The target is the 34 kDa subunit of the Arp2/3 complex from a Xylariales fungus, or possibly one domain of it. The binding site covers the edge and face of a beta sheet, along with a neighboring helix and several loops. All structures and binding outcomes here come from computation, not measurement.

Target sequence: MVLRDEIYGNDLSIRFKHGNHTIFLFVDPLKPFSDTAEELLEILKERYPDGLTTSAIPPKKTALPSDASRIEFAVLKDKLDPSKGWKPLNIVQGEDTPASKDIKDNSMIAFAIQPEDGDGDKEAAFEVDFPGYEDDYPEDAE

Starting design, a 69-residue minibinder: SIYEVTIRVRYKGGERVTVYRLLPGEKLVIRVPDKGPNLEFMFTMPEDDPKEKDPNKIKPIVITIVLNN

The two are predicted to dock like this:
């Protein structure tokens, strides 16, 4: 895979999240998400070869996939209320781009790893740790 | 305490600034192109509350900056 050697003005800065991990990448909005998934997997293999911490309590780790096509992506259903969950992007491999999915600069995108032994119908679970959620949305304690 | 990271990218024709809040216990990896960009990172840390004793609110933030291989 050829890594980017420059950042251009139209590139998107995207935070890719899983558990307590955040991978910050600059992506070309007109290139397929499959290219981004390959870059993401390369980073994960370099930094987290033993897997990802999906949850600390209860403890849960997720093994890295053998192939980037098993990485699925989602956005928050409601950016103001993460408890409402994630909406899968349903990427068509090699075709869908960040632009085709209307992904904006400074977006947060969850990623999940499709189970290898699962039925093709089984959905990936998007789990992201938001320990500072209440700090981001102060309670009405005024 | 909430820490912020400011990421400034300078390129031909302008610059772009991204700011986001770092969460307690977050493991952040930033991939940086090898030959490029004039990237500047500024971490703004609020003054710690000297009375804060809760170990669950004093979680380290780990930031890793990865250059292209």
């Amino acid at each position: 895979m050829v890594l980017r050697d420059e950042i251009y003005g139209n590139d998107l800065s995207i935070r890719f999240k899983h558990g307590n991990h955040t991978i910050f990448l600059f992506v070309d909005p007109l290139k397929p998400f499959s290219d981004t998934a390959e870059e993401l997997l390369e980073i994960l293999k370099e930094r987290y070869p033993d897997g990802l911490t999906t949850s600390a309590i209860p403890p849960k780790k997720t093994a890295l996939p053998s192939d980037a096509s098993r990485i699925e992506f989602a956005v928050l259903k409601d950016k103001l209320d993460p408890s409402k969950g994630w909406k899968p992007l349903n990427i068509v491999q090699g075709e869908d781009t960040p632009a085709s999915k209307d992904i904006k600069d400074n977006s947060m995108i969850a990623f999940a790893i499709q189970p290898e032994d699962g039925d093709g119908d089984k959905e990936a679970a998007f789990e992201v740790d938001f320990p500072g959620y209440e700090d981001d949305y102060p309670e009405d304690a005024e | 305490s909430i820490y912020e990271v400011t990421i400034r990218v300078r390129y031909k024709g302008g610059e772009r600034v991204t700011v986001y809040r770092l969460l307690p216990g977050e493991k952040l990896v930033i991939r940086v192109p090898d030959k490029g960009p004039n990237l500047e990172f500024m971490f703004t840390m609020p003054e710690d509350d000297p009375k804060e004793k809760d170990p669950n609110k004093i979680k380290p933030i780990v930031i890793t900056i990865v250059l292209n291989n």

The binder's third strand pairs with the target's sheet, its K27, V29 and R31 making backbone hydrogen bonds to target N20, T22 and F24. Each round changes the best design so far, called the reference, and is compared with it.

How would Y11->F/N69->Q change the binder's engagement with the target? Predicted engagement is about the same, so the starting design remains the reference. Binder loop position 11 rests against target G9 with or without its hydroxyl, and neither amide at the binder's C terminus finds a lasting partner.

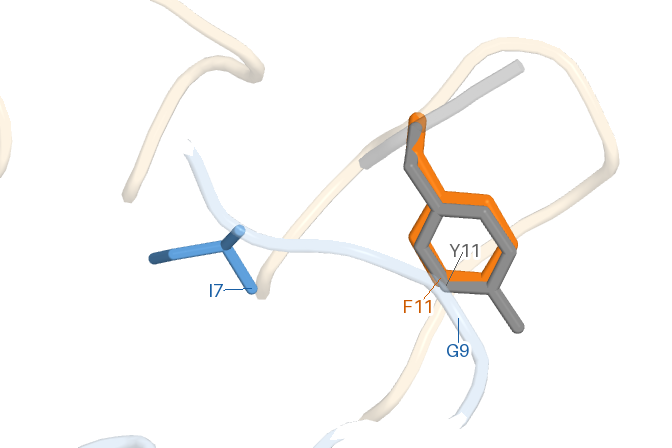
Binder Y11->F beside target I7 and G9, with the old side chain in gray, the new one in orange and target residues in blue. Throughout, dashed lines are the polar contacts of just the one model drawn; the discussion ignores those that don't recur across predictions.

Would we expect E40->T to bind less well than the reference? No, better binding is predicted, and the change is carried forward. On the binder's fourth strand, glutamate has no stable contact, whereas threonine lies against R47 of the target helix. Its short, branched side chain suits a strand, which may help it settle there.

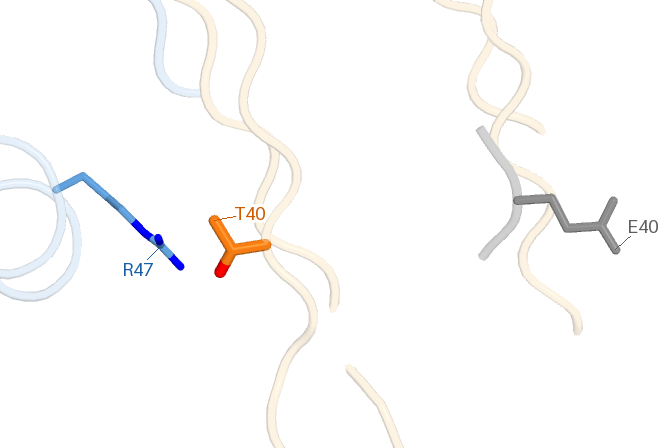
Binder E40->T near target R47, with the old binder overlaid on the new pose.

Is R10->P/Y20->I a stronger binder? Yes, it is predicted to be far stronger and becomes the reference. On the binder's second strand, isoleucine keeps tyrosine's contact with target R15 but gives up a hydrogen bond to target K17. Nearby, binder T18 and V19 gain contacts with target S13 and N106. The first-strand proline only grazes target I7, where arginine had no steady contact. The second strand may now sit better, but neither change can take sole credit.

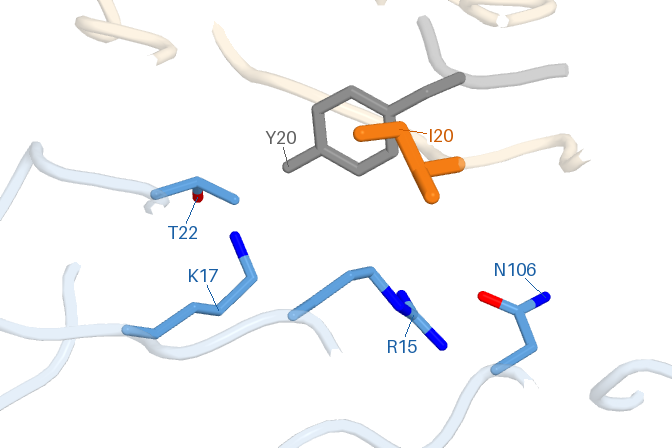
Binder Y20->I among target R15, K17, T22 and N106.

What is the expected outcome of K27->L/L28->S? Binding is likely impaired, and the reference stays. Both changes lie on the binder's pairing strand. Position 27 keeps its backbone bonds and its contact with target Y48, but serine at 28 scarcely reaches target T22, which leucine leaned on. Losing that hydrophobic side chain may be the cost, though the lysine could matter too.

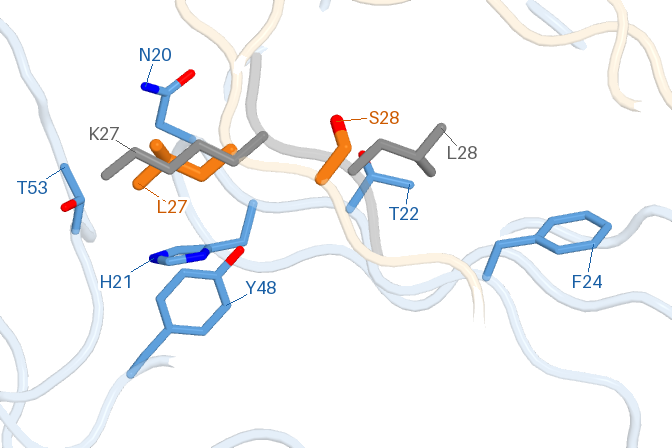
Binder K27->L/L28->S with target N20, H21, T22, F24, Y48 and T53.

Is E26->Q/V29->W affinity-enhancing, affinity-reducing or neutral? It is computed to be affinity-reducing and is set aside. Uncharged glutamine loses the binder's salt bridge to target K17 and hydrogen bond to target T22. Further along the pairing strand, tryptophan reaches target R47 and hydrogen-bonds to target Y48, but binder T40 loses its hold on R47. Lost charge and added bulk are both plausible causes.

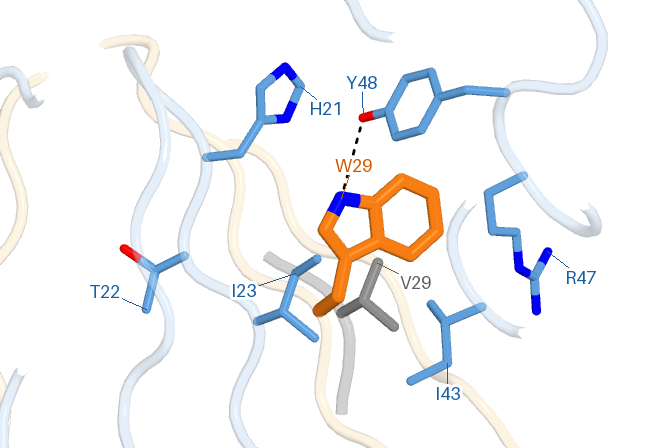
Binder V29->W among target I23, I43, R47 and Y48.

How would V29->L/K35->N affect engagement? The prediction is essentially unchanged, as is the reference. Leucine retains valine's contacts and extends to I43 and R47 on the target helix, while binder R31 loses salt bridges to target E39 and E42. Binder loop position 35 bonds to target D5 through its backbone, which asparagine does just as lysine did.

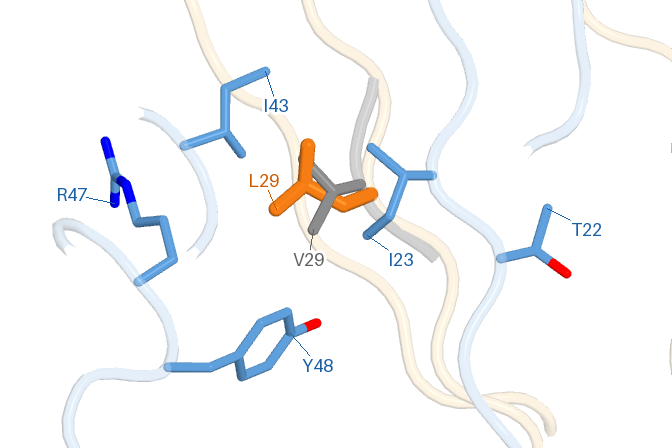
Binder V29->L beside target I23, I43, R47 and Y48.

Should we anticipate weaker binding from L28->H/I58->E? Yes, weaker binding is predicted, so neither change is kept. Histidine still meets target T22, but the binder shifts, and its T18 and V19 lose their links to target S13 and N106. Position 58, on the binder's fifth strand, has no lasting target contact in either form, so any effect there is probably indirect.

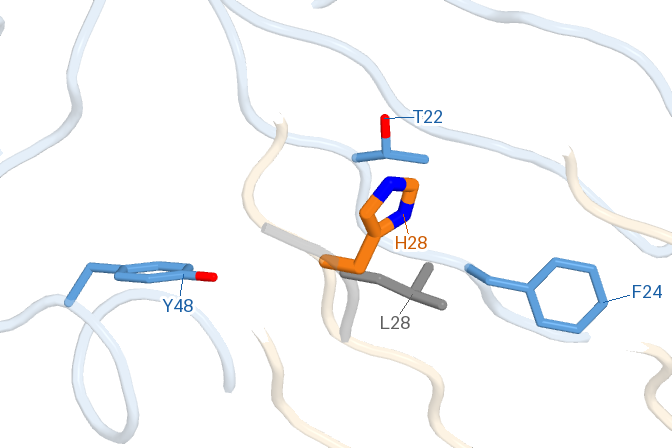
Binder L28->H with target T22, F24 and Y48.

Does K12->R/I30->F make a stronger binder? No, it is modelled as far weaker, and the reference holds. Arginine keeps the binder loop's positive charge yet loses lysine's salt bridge to target E6. On the pairing strand, phenylalanine contacts target F24 as isoleucine did, but the pose moves. The larger ring may fit poorly against the sheet, though this round cannot separate that from the lost bridge.

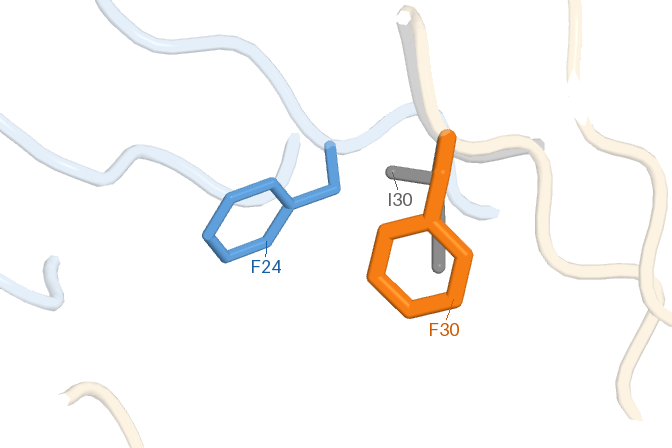
Binder I30->F next to target F24.

What should we expect from L28->V/M42->T? Binding is predicted to be comparable, leaving the reference in place. On the binder's fourth strand, threonine preserves methionine's contacts with target R47 and Y48 and adds a hydrogen bond to R47. Valine at 28 only brushes target T22, much as serine did, so that weakened contact alone may not explain the earlier decline.

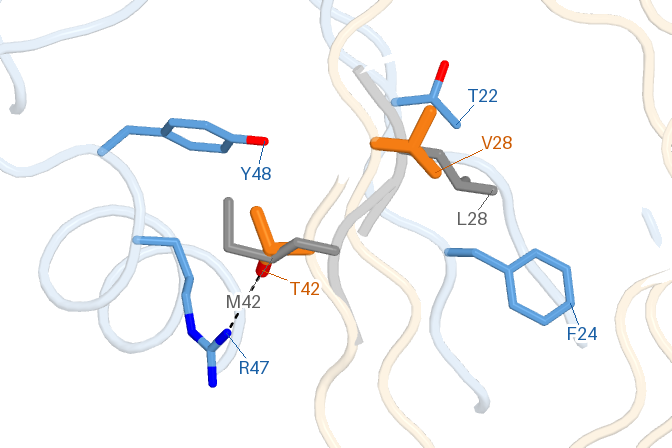
Binder L28->V/M42->T with target T22, F24, R47 and Y48.

Does L23->V/N56->I enhance affinity, reduce it or leave it alone? The computed effect is neutral, and the pair is not kept. Both changes sit in binder loops. Valine stays against target D129 and P131 and adds F130, while isoleucine reaches target Y137, which asparagine did not. Hydrogen bonds lost from binder T18 and V19 may offset these gains.

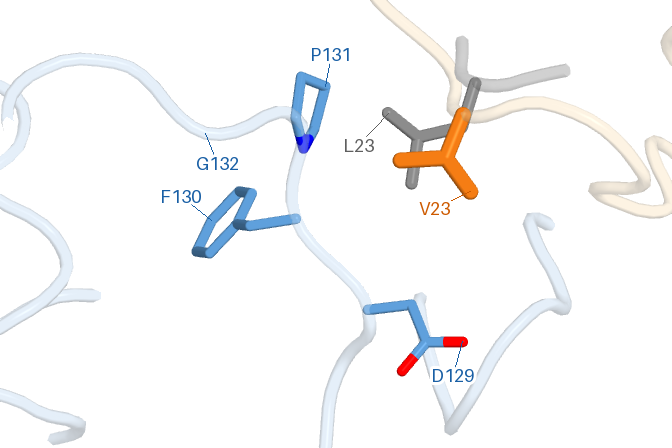
Binder L23->V beside target D129, F130, P131 and G132.

What would V19->T/P37->K do to engagement? It strengthens predicted engagement, and this variant becomes the reference. On the binder's second strand, position 19 trades a backbone hydrogen bond to target N106 for a glancing touch. On the fourth, lysine just reaches target R4, where proline had no steady partner. Binder Y11 gains contacts with target Y8 and G9, but the changed residues' own contacts do not explain the improvement.

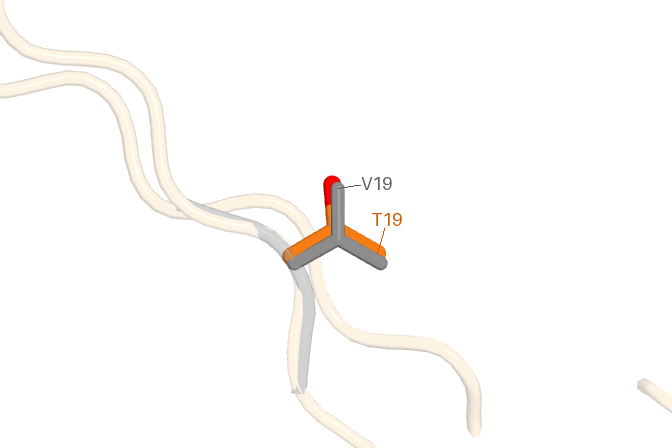
Binder V19->T, with no target residue close enough to draw.

Would we expect V9->L/V29->W to bind less well than the reference? Yes, weaker binding is anticipated, and the pair is dropped. Leucine on the binder's first strand touches target I7 and F26, as valine did. Tryptophan again reaches target R47, and now both T40 and M42 of the binder lose contact with it. The repeat suggests that the large ring displaces its neighbors, although it is never tested alone.

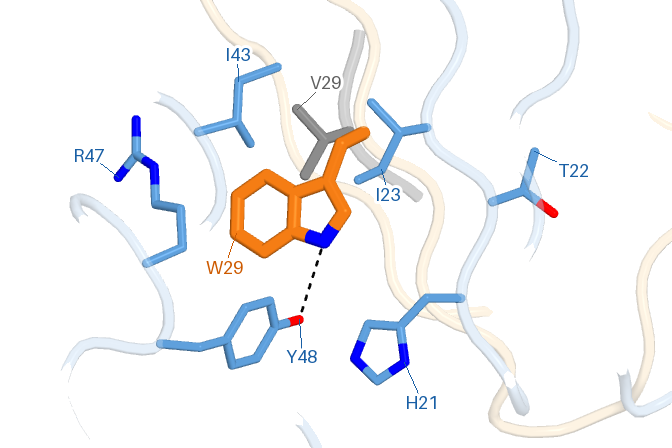
Binder V29->W with target I23, I43, R47 and Y48.

Is the T19->H variant a stronger binder? No, it is predicted to bind about as well, so threonine stays. Histidine restores the hydrogen bond from the binder's backbone to target N106. That bond needs no particular side chain, and regaining it brings no clear benefit.

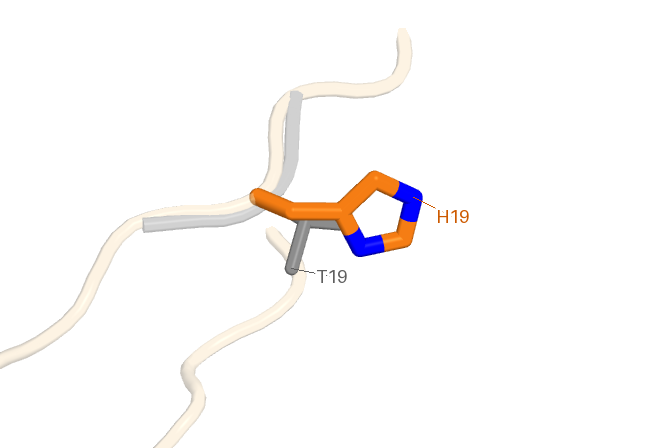
Binder T19->H, with no target residue near enough to show.

What is the outlook for Y11->S/T19->Q? Expected binding is comparable, and the reference is unchanged. Serine keeps contact with target I7 but loses tyrosine's reach to Y8 and G9. Binder K12 may compensate, gaining contacts with target E6 and Y8 and a backbone bond to target I7. Glutamine at 19, like threonine, only skims target N106.

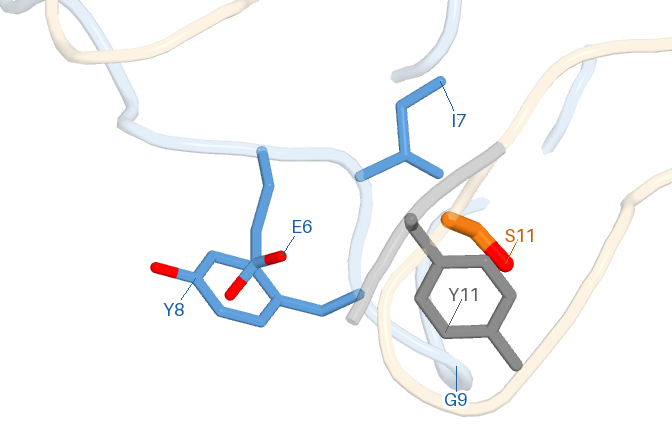
Binder Y11->S alongside target E6, I7, Y8 and G9.

Is G36->P/N38->V best classed as enhancing, reducing or neutral? It sharply reduces predicted affinity and is discarded. These residues, where a binder loop enters the fourth strand, have little contact with the target before or after. Elsewhere, binder T18 and L22 lose contact with target N106 and T22, respectively. Glycine and asparagine allow backbone shapes that proline and valine resist, so a distorted turn is a reasonable guess.

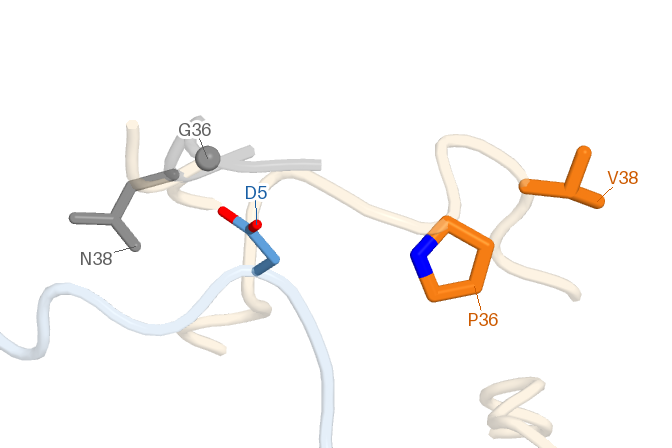
Binder G36->P/N38->V near target D5, with the old binder overlaid on the new pose.

How would Y11->L/E26->K alter engagement? Predicted engagement weakens, and the reference stands. Reversing the charge at binder position 26 replaces bonds to target K17 and T22 with bonds to target D129. Leucine loses most of tyrosine's contact with the target loop. Since serine was tolerated at 11, and both pairs that remove E26 fare worse, the charge reversal is the likelier cause.

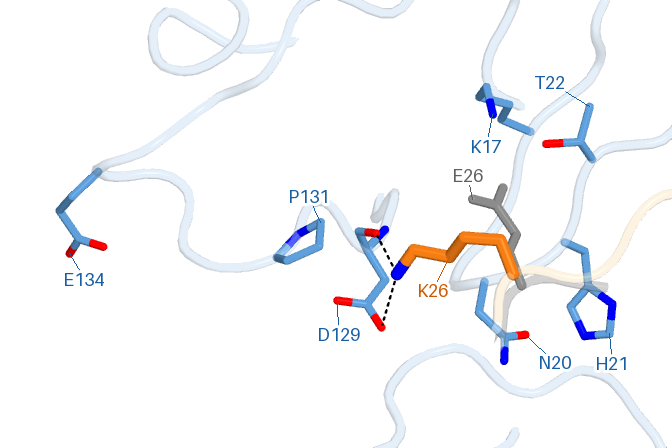
Binder E26->K among target K17, N20, T22 and D129.

The best design overall carries R10->P/V19->T/Y20->I/P37->K/E40->T and is predicted to bind far better than the start.

Its sequence: SIYEVTIRVPYKGGERVTTIRLLPGEKLVIRVPDKGKNLTFMFTMPEDDPKEKDPNKIKPIVITIVLNN

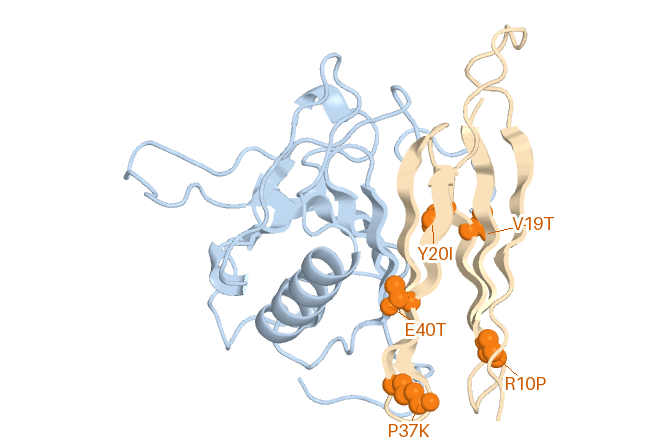
The final complex, with the target in pale blue, the binder in pale orange and side chains that differ from the start as orange spheres.

So what does this target want? The predictions favor a binder strand paired with target N20, T22 and F24 through positions 27, 29 and 31. Along it, they favor glutamate at 26 facing target K17 and moderately sized aliphatic side chains at 28 to 30, while binder R31 bridges to target E42 and E46.

Around that strand, the favored binder sets its I7 and V9 against target F24 and F26, and its I20 against target R15. Binder R16 and T18 supply polar links to target D105 and S13. Threonine at binder position 40, against target R47, is the only gain traced to a single change. Binder positions 11 and 19 accept varied side chains.

The warnings all come from paired changes, so they are less certain. The predictions disfavor bulky aromatics at binder positions 29 and 30, polar residues at 28, losing the acid at 26 or the K12 salt bridge, and stiffening the turn around 36 to 38.